Nanobody mutations at the S1 domain of ribonuclease R

The target was the S1 motif domain of ribonuclease R, an RNA-degrading enzyme, from Vibrio cholerae serotype O1.

Target sequence: GEELEGVVANVTSFGFFVRLTELHIDGLVHISTLANDYYHYDPIGQRLVGESFGAIYRLGDAVKVKVLAVNLDDRQIDFELV

Starting nanobody (VHH) sequence: QWQLVESGGGLVQAGGSLRLSCTASGFTVSTRIMAWYRQTAGNEREWVAFIHPEGIIIYAKSVKGRFTISRDNAKNTVYLQMNSLKPEDTAVYYCATIYYKGDELESTEYWGQGTPVTVSS

Computed backbone of the complex, before any changes:
């Protein structure tokens, strides 16, 4: 994969959705793909917060992703962070 | 109707083993990221293990090497084999998944009713 630019468009307990900057396509960065830490969901802050290193993924953040998987039956795209 | 039903919890001595089962209806477990979470009293649910459709498996650091997630697609069931159990593993264990469509930016979390596990010292 190609690296794609996007924005965190929604945050949930299972990860965060990324809307691609140039396409009207959304996909999920699942919490299990966030390597090197254990992430907790903060629903009030609309963010995922890393336990050991304190990284934060929050609504509105600019991110780079690549496609991990596509499920055409449900129109689902899974991303991973680059 | 998507449903998840957990079973297999119980009381076990430290060092023992249990196998939890989660049977799904309304969808096929092999097409989704399936999860085990656990919750101790007074705390939020914490993820324990995930299994991806393509077979990638991820564990929380606290259980890696002791717990194994697996699935049986013919039975539409996900398992959590818990070995070398510690009192700290005492919790209600939940099977879970997430549903979303890419054009709606909405998701629904599906949770089982939970299966309690108590590990005595």
């Amino acid at each position: 994969g190609e690296e794609l630019e996007g924005v965190v468009a929604n945050v949930t307990s299972f990860g965060f959705f990324v809307r691609l900057t140039e396409l009207h396509i959304d996909g999920l960065v699942h919490i299990s793909t966030l390597a090197n830490d254990y992430y907790h969901y903060d629903p009030i802050g609309q963010r995922l917060v890393g336990e050991s290193f304190g990284a934060i993924y929050r609504l509105g953040d600019a991110v780079k992703v690549k496609v991990l998987a596509v499920n055409l039956d449900d129109r689902q795209i899974d991303f991973e962070l680059v | 109707q998507w449903q998840l039903v957990e079973s297999g919890g119980g009381l076990v001595q430290a060092g023992g083993s249990l196998r939890l089962s989660c049977t799904a209806s309304g969808f096929t477990v092999s097409t989704r990221i399936m999860a085990w979470y656990r919750q101790t009293a007074g705390n939020e649910r914490e993820w324990v293990a995930f299994i991806h459709p393509e077979g990638i498996i991820i564990y929380a650091k606290s259980v890696k090497g002791r717990f194994t997630i697996s699935r049986d697609n013919a039975k539409n069931t996900v398992y959590l084999q818990m070995n070398s159990l510690k009192p700290e593993d005492t919790a209600v264990y939940y099977c879970a998944t997430i549903y979303y469509k890419g054009d709606e930016l909405e998701s629904t979390e599906y949770w089982g009713q939970g299966t309690p596990v108590t590990v005595s010292s």

The site lay mostly on the target's strands and neighboring loops, with aromatic residues at F14, F17, H30 and Y38 and charged ones at D26, D74, R75 and D78. The nanobody met it with all three CDR loops and part of its framework. Numbering is sequential along each chain and follows no antibody scheme.

Nothing was assayed: all structures and effects on binding were a model's predictions. Each trial mutated the best nanobody so far, called the baseline, and was compared with it.

1. With F50Y and Y100H, predicted binding was reduced. In the baseline, F50 in CDR2 lay against target H30, I31 and S32. Y100 in CDR3 rested on target F17, L28 and Q76 and hydrogen-bonded to target D78 and the I77 backbone. The variant could not be placed reliably. A shorter histidine may have fallen short of those partners, but the hydroxyl added at position 50 could also have mattered.

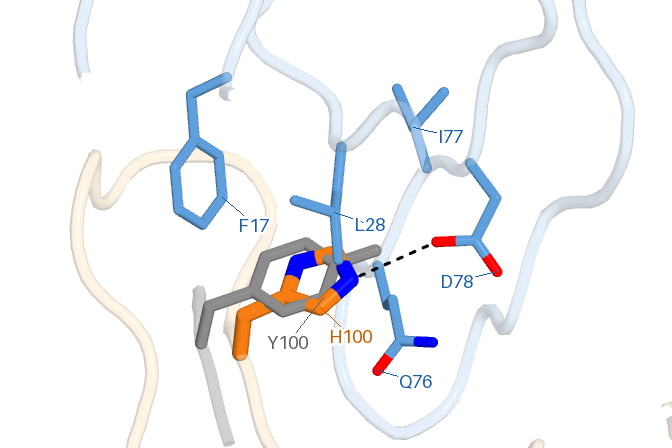
Y100H is shown with target F17, L28, Q76, I77 and D78, with the old side chain in gray, the new one in orange and target residues in blue. Dashes in these pictures mark polar contacts in a single prediction; only those that persist from model to model count as bonds in the text.

2. The pair F50Q and D103E was computed to be strongly unfavorable. Glutamine replaced the ring beside target H30, I31 and S32 with a flexible polar group, while glutamate lengthened the CDR3 side chain that had formed a salt bridge with target R75. Lost packing or a displaced charge were both plausible causes, and no dependable structure was available to distinguish them.

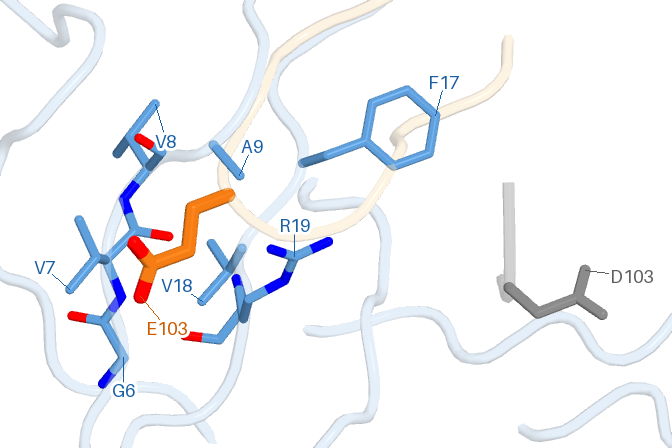
D103E is shown near target V8, A9, F17 and R19, with the variant overlaid on the baseline pose.

3. R32S alone had a negative predicted effect. R32 in CDR1 had formed a salt bridge with target D74. Although the new contacts were uncertain, serine is short and neutral, which suggested that a positive charge within reach of this aspartate was useful.

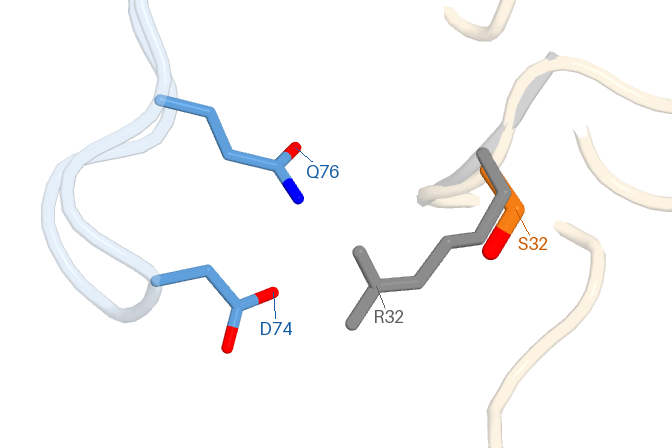
R32S is shown near target D74 and Q76, overlaid on the baseline pose.

4. L105G improved predicted binding and became part of the baseline. This CDR3 leucine had lain against target A9, F17 and D26, whereas glycine only grazed target D26. New packing appeared between binder F50 and target F14, binder I98 and target F17, and binder K101 and target R75. Binder H52 lost its hydrogen bond to target S32, as did Y100 to the target I77 backbone. Less bulk, or glycine's greater backbone freedom, may have let the nanobody settle into a better overall fit.

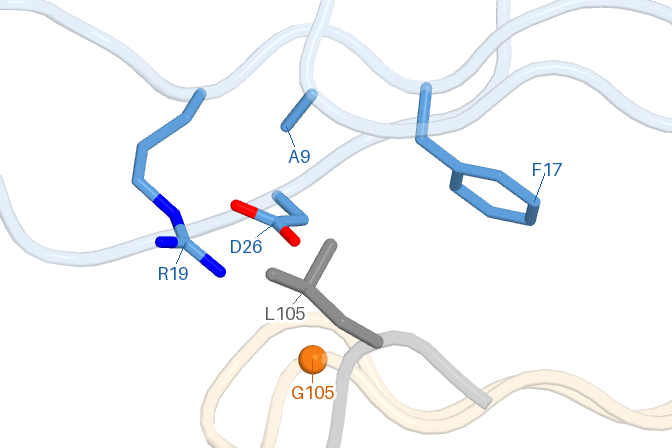
L105G is shown with target A9, F17, R19 and D26.

5. Y100F together with G105D greatly reduced predicted binding. Phenylalanine lacked the hydroxyl that had bonded to target D78, and aspartate put a negative charge at a position near target D26. A lost hydrogen bond and charge repulsion were both possible, but the variant's binding mode was uncertain.

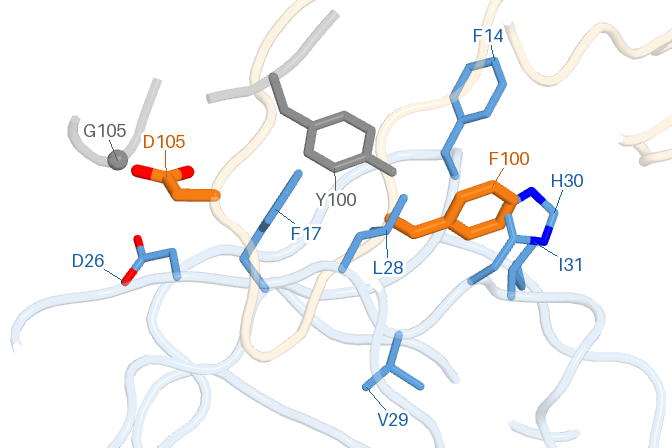
Y100F and G105D are shown near target F17, D26, L28 and H30, overlaid on the baseline pose.

6. For Y100F by itself, the predicted effect was strongly negative. The aromatic ring was retained, yet the nanobody no longer had a well-defined placement. This isolated the tyrosine hydroxyl as important, probably through its hydrogen bond to target D78. It also meant that trial 5 was no evidence against G105D itself.

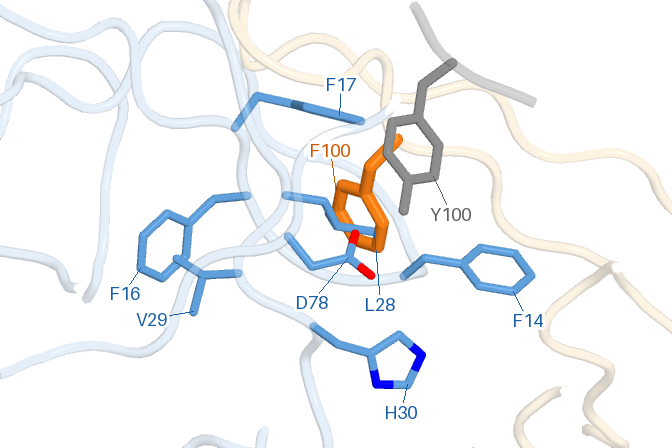
Y100F is shown near target F14, F17, L28 and D78, overlaid on the baseline pose.

7. Combining A35Y and T97M was computed to be highly unfavorable. A35 in CDR1 had sat against target F14, which T97 in CDR3 touched only lightly. Both replacements were larger and may have crowded that ring, though no trustworthy complex emerged to show it.

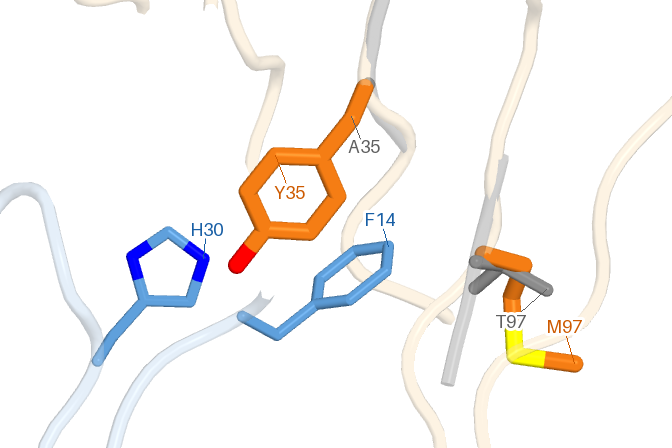
A35Y and T97M are shown near target F14 and H30, overlaid on the baseline pose.

8. After T97I and D103S, predicted binding was sharply reduced. D103 had both leaned on target R75 and paired with its charge, and serine could not supply that salt bridge. T97 had little target contact, but isoleucine might have disturbed the base of CDR3. The new geometry was unresolved, and neither mutation could be singled out.

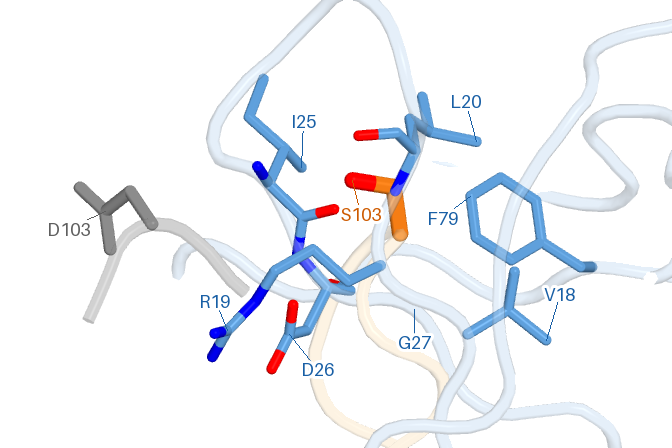
D103S is shown near target R19, I25, D26 and G27, overlaid on the baseline pose.

9. F50Y with G105D had a large negative predicted effect. By now binder F50 lay among target F14, H30, I31 and S32, where an extra hydroxyl may have been hard to accommodate. Aspartate might also have been repelled by target D26. The variant gave no reliable contacts, and although both F50Y variants had fared poorly, each carried a second mutation.

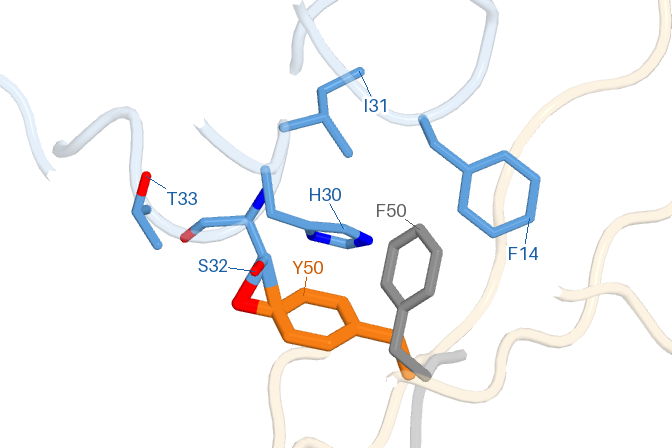
F50Y is shown with target F14, H30, I31, S32 and T33.

10. I33Y and T97M together were computed to be very unfavorable. I33 in CDR1 had rested on target H30, while T97 only brushed target F14. Tyrosine may have been too bulky, or methionine, shared with trial 7, may have upset CDR3. With the complex poorly defined, the cause remained open.

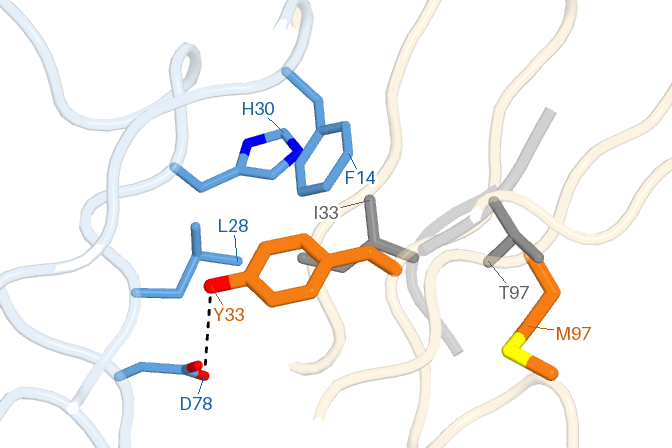
I33Y and T97M are shown with target F14, L28, H30 and D78.

11. K101Y plus G105A reduced predicted binding. K101 in CDR3 had packed against target R75 despite their like charges, whereas tyrosine only skimmed target D74 and R75. Alanine gained packing and a backbone hydrogen bond with target D26, and binder H52 regained its bond to target S32. However, binder F50 lost its packing on target F14, D103 its packing on target R75, and S107 its hydrogen bond to target N10. This partly reversed the shifts of trial 4, suggesting that local gains came at the expense of the wider fit.

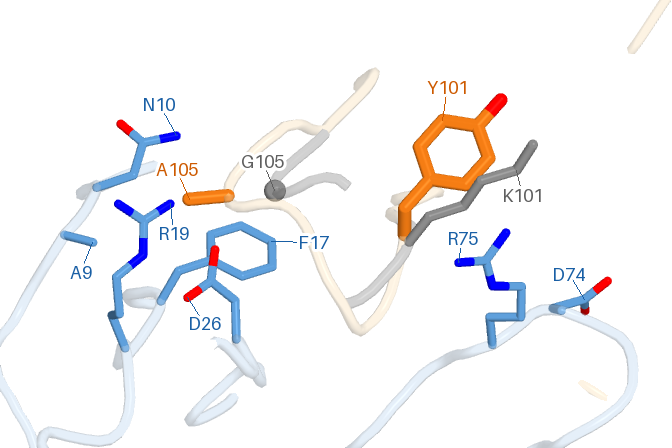
G105A and K101Y are shown with target N10, F17, D26, D74 and R75.

12. K101R with G102S had a positive predicted effect, and both were carried forward. Arginine kept the packing against target R75, along with the like-charge proximity. Serine preserved glycine's backbone hydrogen bonds with target D26 and R75, added bonds to the backbone of target D26 and I77, and fitted against target Q76 and I77. Framework E46 also gained contact with target Y38. A small hydroxyl anchoring CDR3 to the target backbone seemed the likelier explanation, although neither mutation was tested alone.

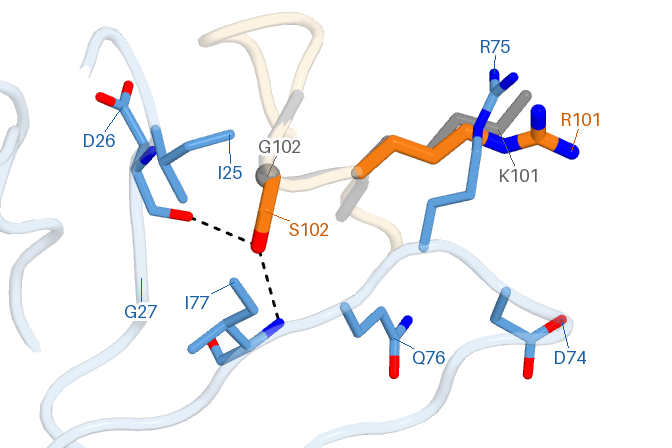
G102S and K101R are shown with target D26, D74, R75, Q76 and I77.

13. With S102R and D103N, predicted binding was greatly reduced. Arginine lay against target R75 and I77 but lost serine's hydrogen bonds to target D26 and I77. Asparagine gave up the salt bridge to target R75 and made only glancing contact with target H24, I25 and D26. Binder Y100 regained its bond to the target I77 backbone, but E104 lost a salt bridge to target R75, S107 its bond to target N10, and Y37 its packing on target S13. Added bulk and lost negative charge may together have unseated the loop.

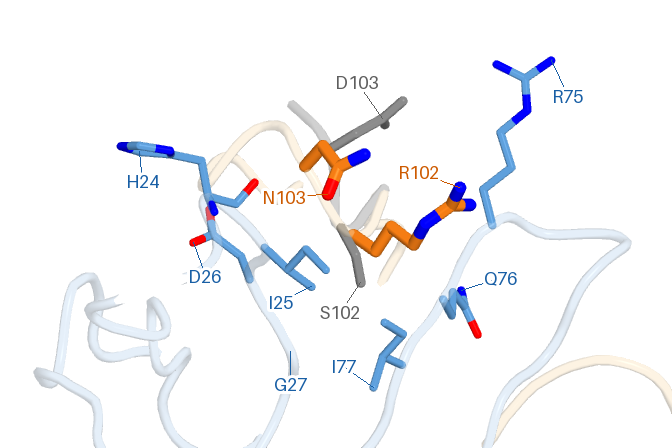
S102R and D103N are shown with target H24, I25, D26, R75 and I77.

14. R32K and I58V were computed to be favorable, and both entered the baseline. Lysine maintained the salt bridge to target D74, consistent with the charge preference inferred in trial 3. In CDR2, valine lay against target S32 as isoleucine had. Framework E44 was no longer close to target D42, which may have eased repulsion, but the contacts at the mutated positions did not explain the gain.

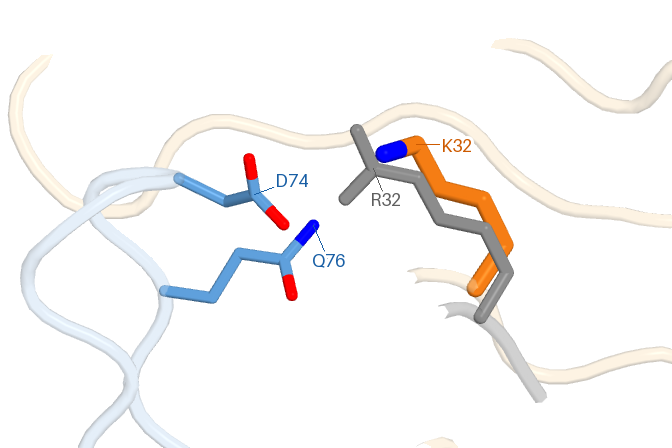
R32K is shown with target D74 and Q76.

15. For I98R with S102H, the predicted effect was strongly negative. I98 in CDR3 had covered target T12, F14 and F17, a largely nonpolar patch poorly suited to a charge. Histidine put a ring where serine had fitted closely against the target backbone. Either could have disrupted the interface, whose new arrangement could not be established.

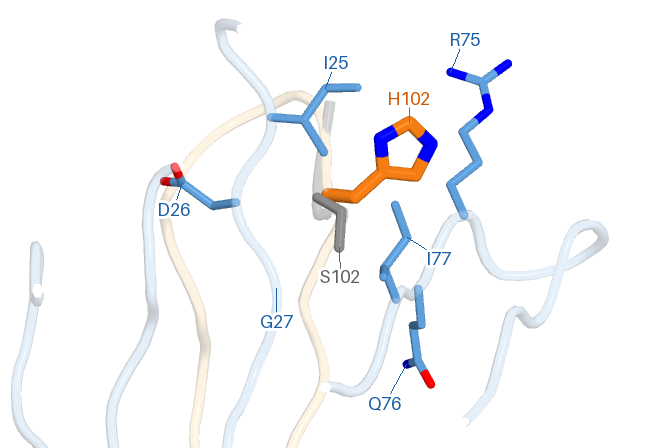
S102H is shown with target I25, D26, R75, Q76 and I77.

16. Introducing E104D and G105A reduced predicted binding. E104 in CDR3 had formed a salt bridge with target R75, while the shorter aspartate merely grazed target D26, another acid. Alanine, like glycine, made slight contact with target R19 and D26. The repositioned charge or a stiffer backbone could have been responsible.

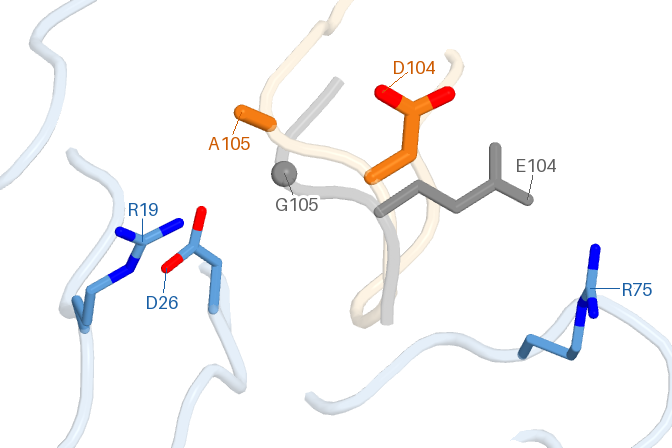
G105A and E104D are shown with target R19, D26 and R75.

17. V58R with E104A left predicted binding essentially unchanged, so the baseline was kept. Arginine still rested on target S32, and alanine had no lasting target contact. Unless the mutations offset each other, the E104 salt bridge was dispensable. The loss in trial 16 therefore more likely reflected the aspartate itself or G105A.

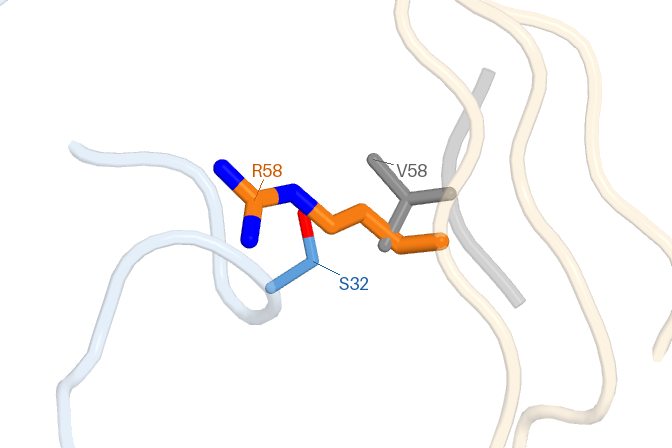
V58R is shown with target S32.

18. S102G paired with S107D was computed to be strongly unfavorable. Glycine removed the hydroxyl that had bonded to the backbone of target D26 and I77. S107 in CDR3 had bonded to target N10 and lain against target F17, where burying an aspartate could be costly. No dependable placement was obtained, and the two effects could not be separated.

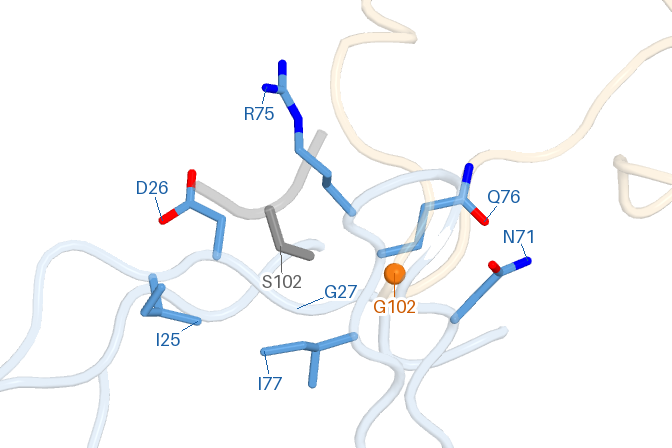
S102G is shown near target D26, R75, Q76 and I77, overlaid on the baseline pose.

The best design in the series came from trial 14 and carried R32K, I58V, K101R, G102S and L105G. Its predicted binding was greatly improved over the start, and its interface was modelled with confidence.

Final sequence: QWQLVESGGGLVQAGGSLRLSCTASGFTVSTKIMAWYRQTAGNEREWVAFIHPEGIIVYAKSVKGRFTISRDNAKNTVYLQMNSLKPEDTAVYYCATIYYRSDEGESTEYWGQGTPVTVSS

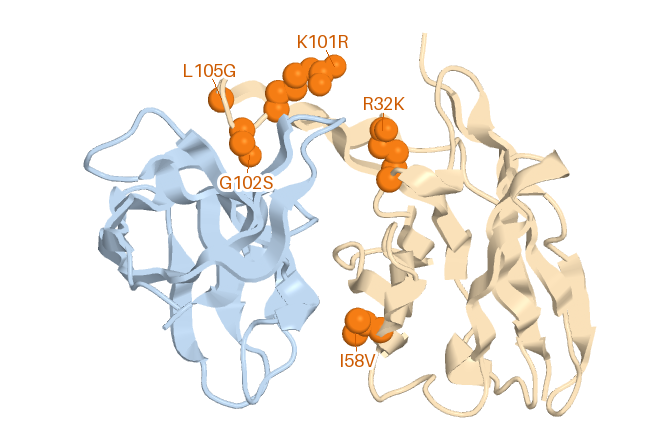
The whole final complex is shown with the target in pale blue, the binder in pale orange and the side chains that differ from the start as orange spheres.

Against this target, the predictions favored a closely fitted CDR3 beside a nonpolar surface. Single mutations gave the clearest guidance for the binder: tyrosine at 100, with its hydroxyl available to target D78, glycine at 105, and a positive side chain at 32 facing target D74. Paired mutations supported, less directly, a small hydrogen-bonding serine at 102, aspartate at 103 for target R75, and a neutral serine at 107. Arginine was accepted at 101, and positions 58 and 104 appeared more tolerant. Around target F14, F17 and H30, the favored binder kept hydrophobic I33, F50 and I98 and a small A35, while framework W47 lay against target Y38. The predictions argued against removing the hydroxyl at 100 and, with the caution due to paired mutations, against adding bulk at 33, 35, 97 or 102, polarity at 50, or charge at 98 or 107.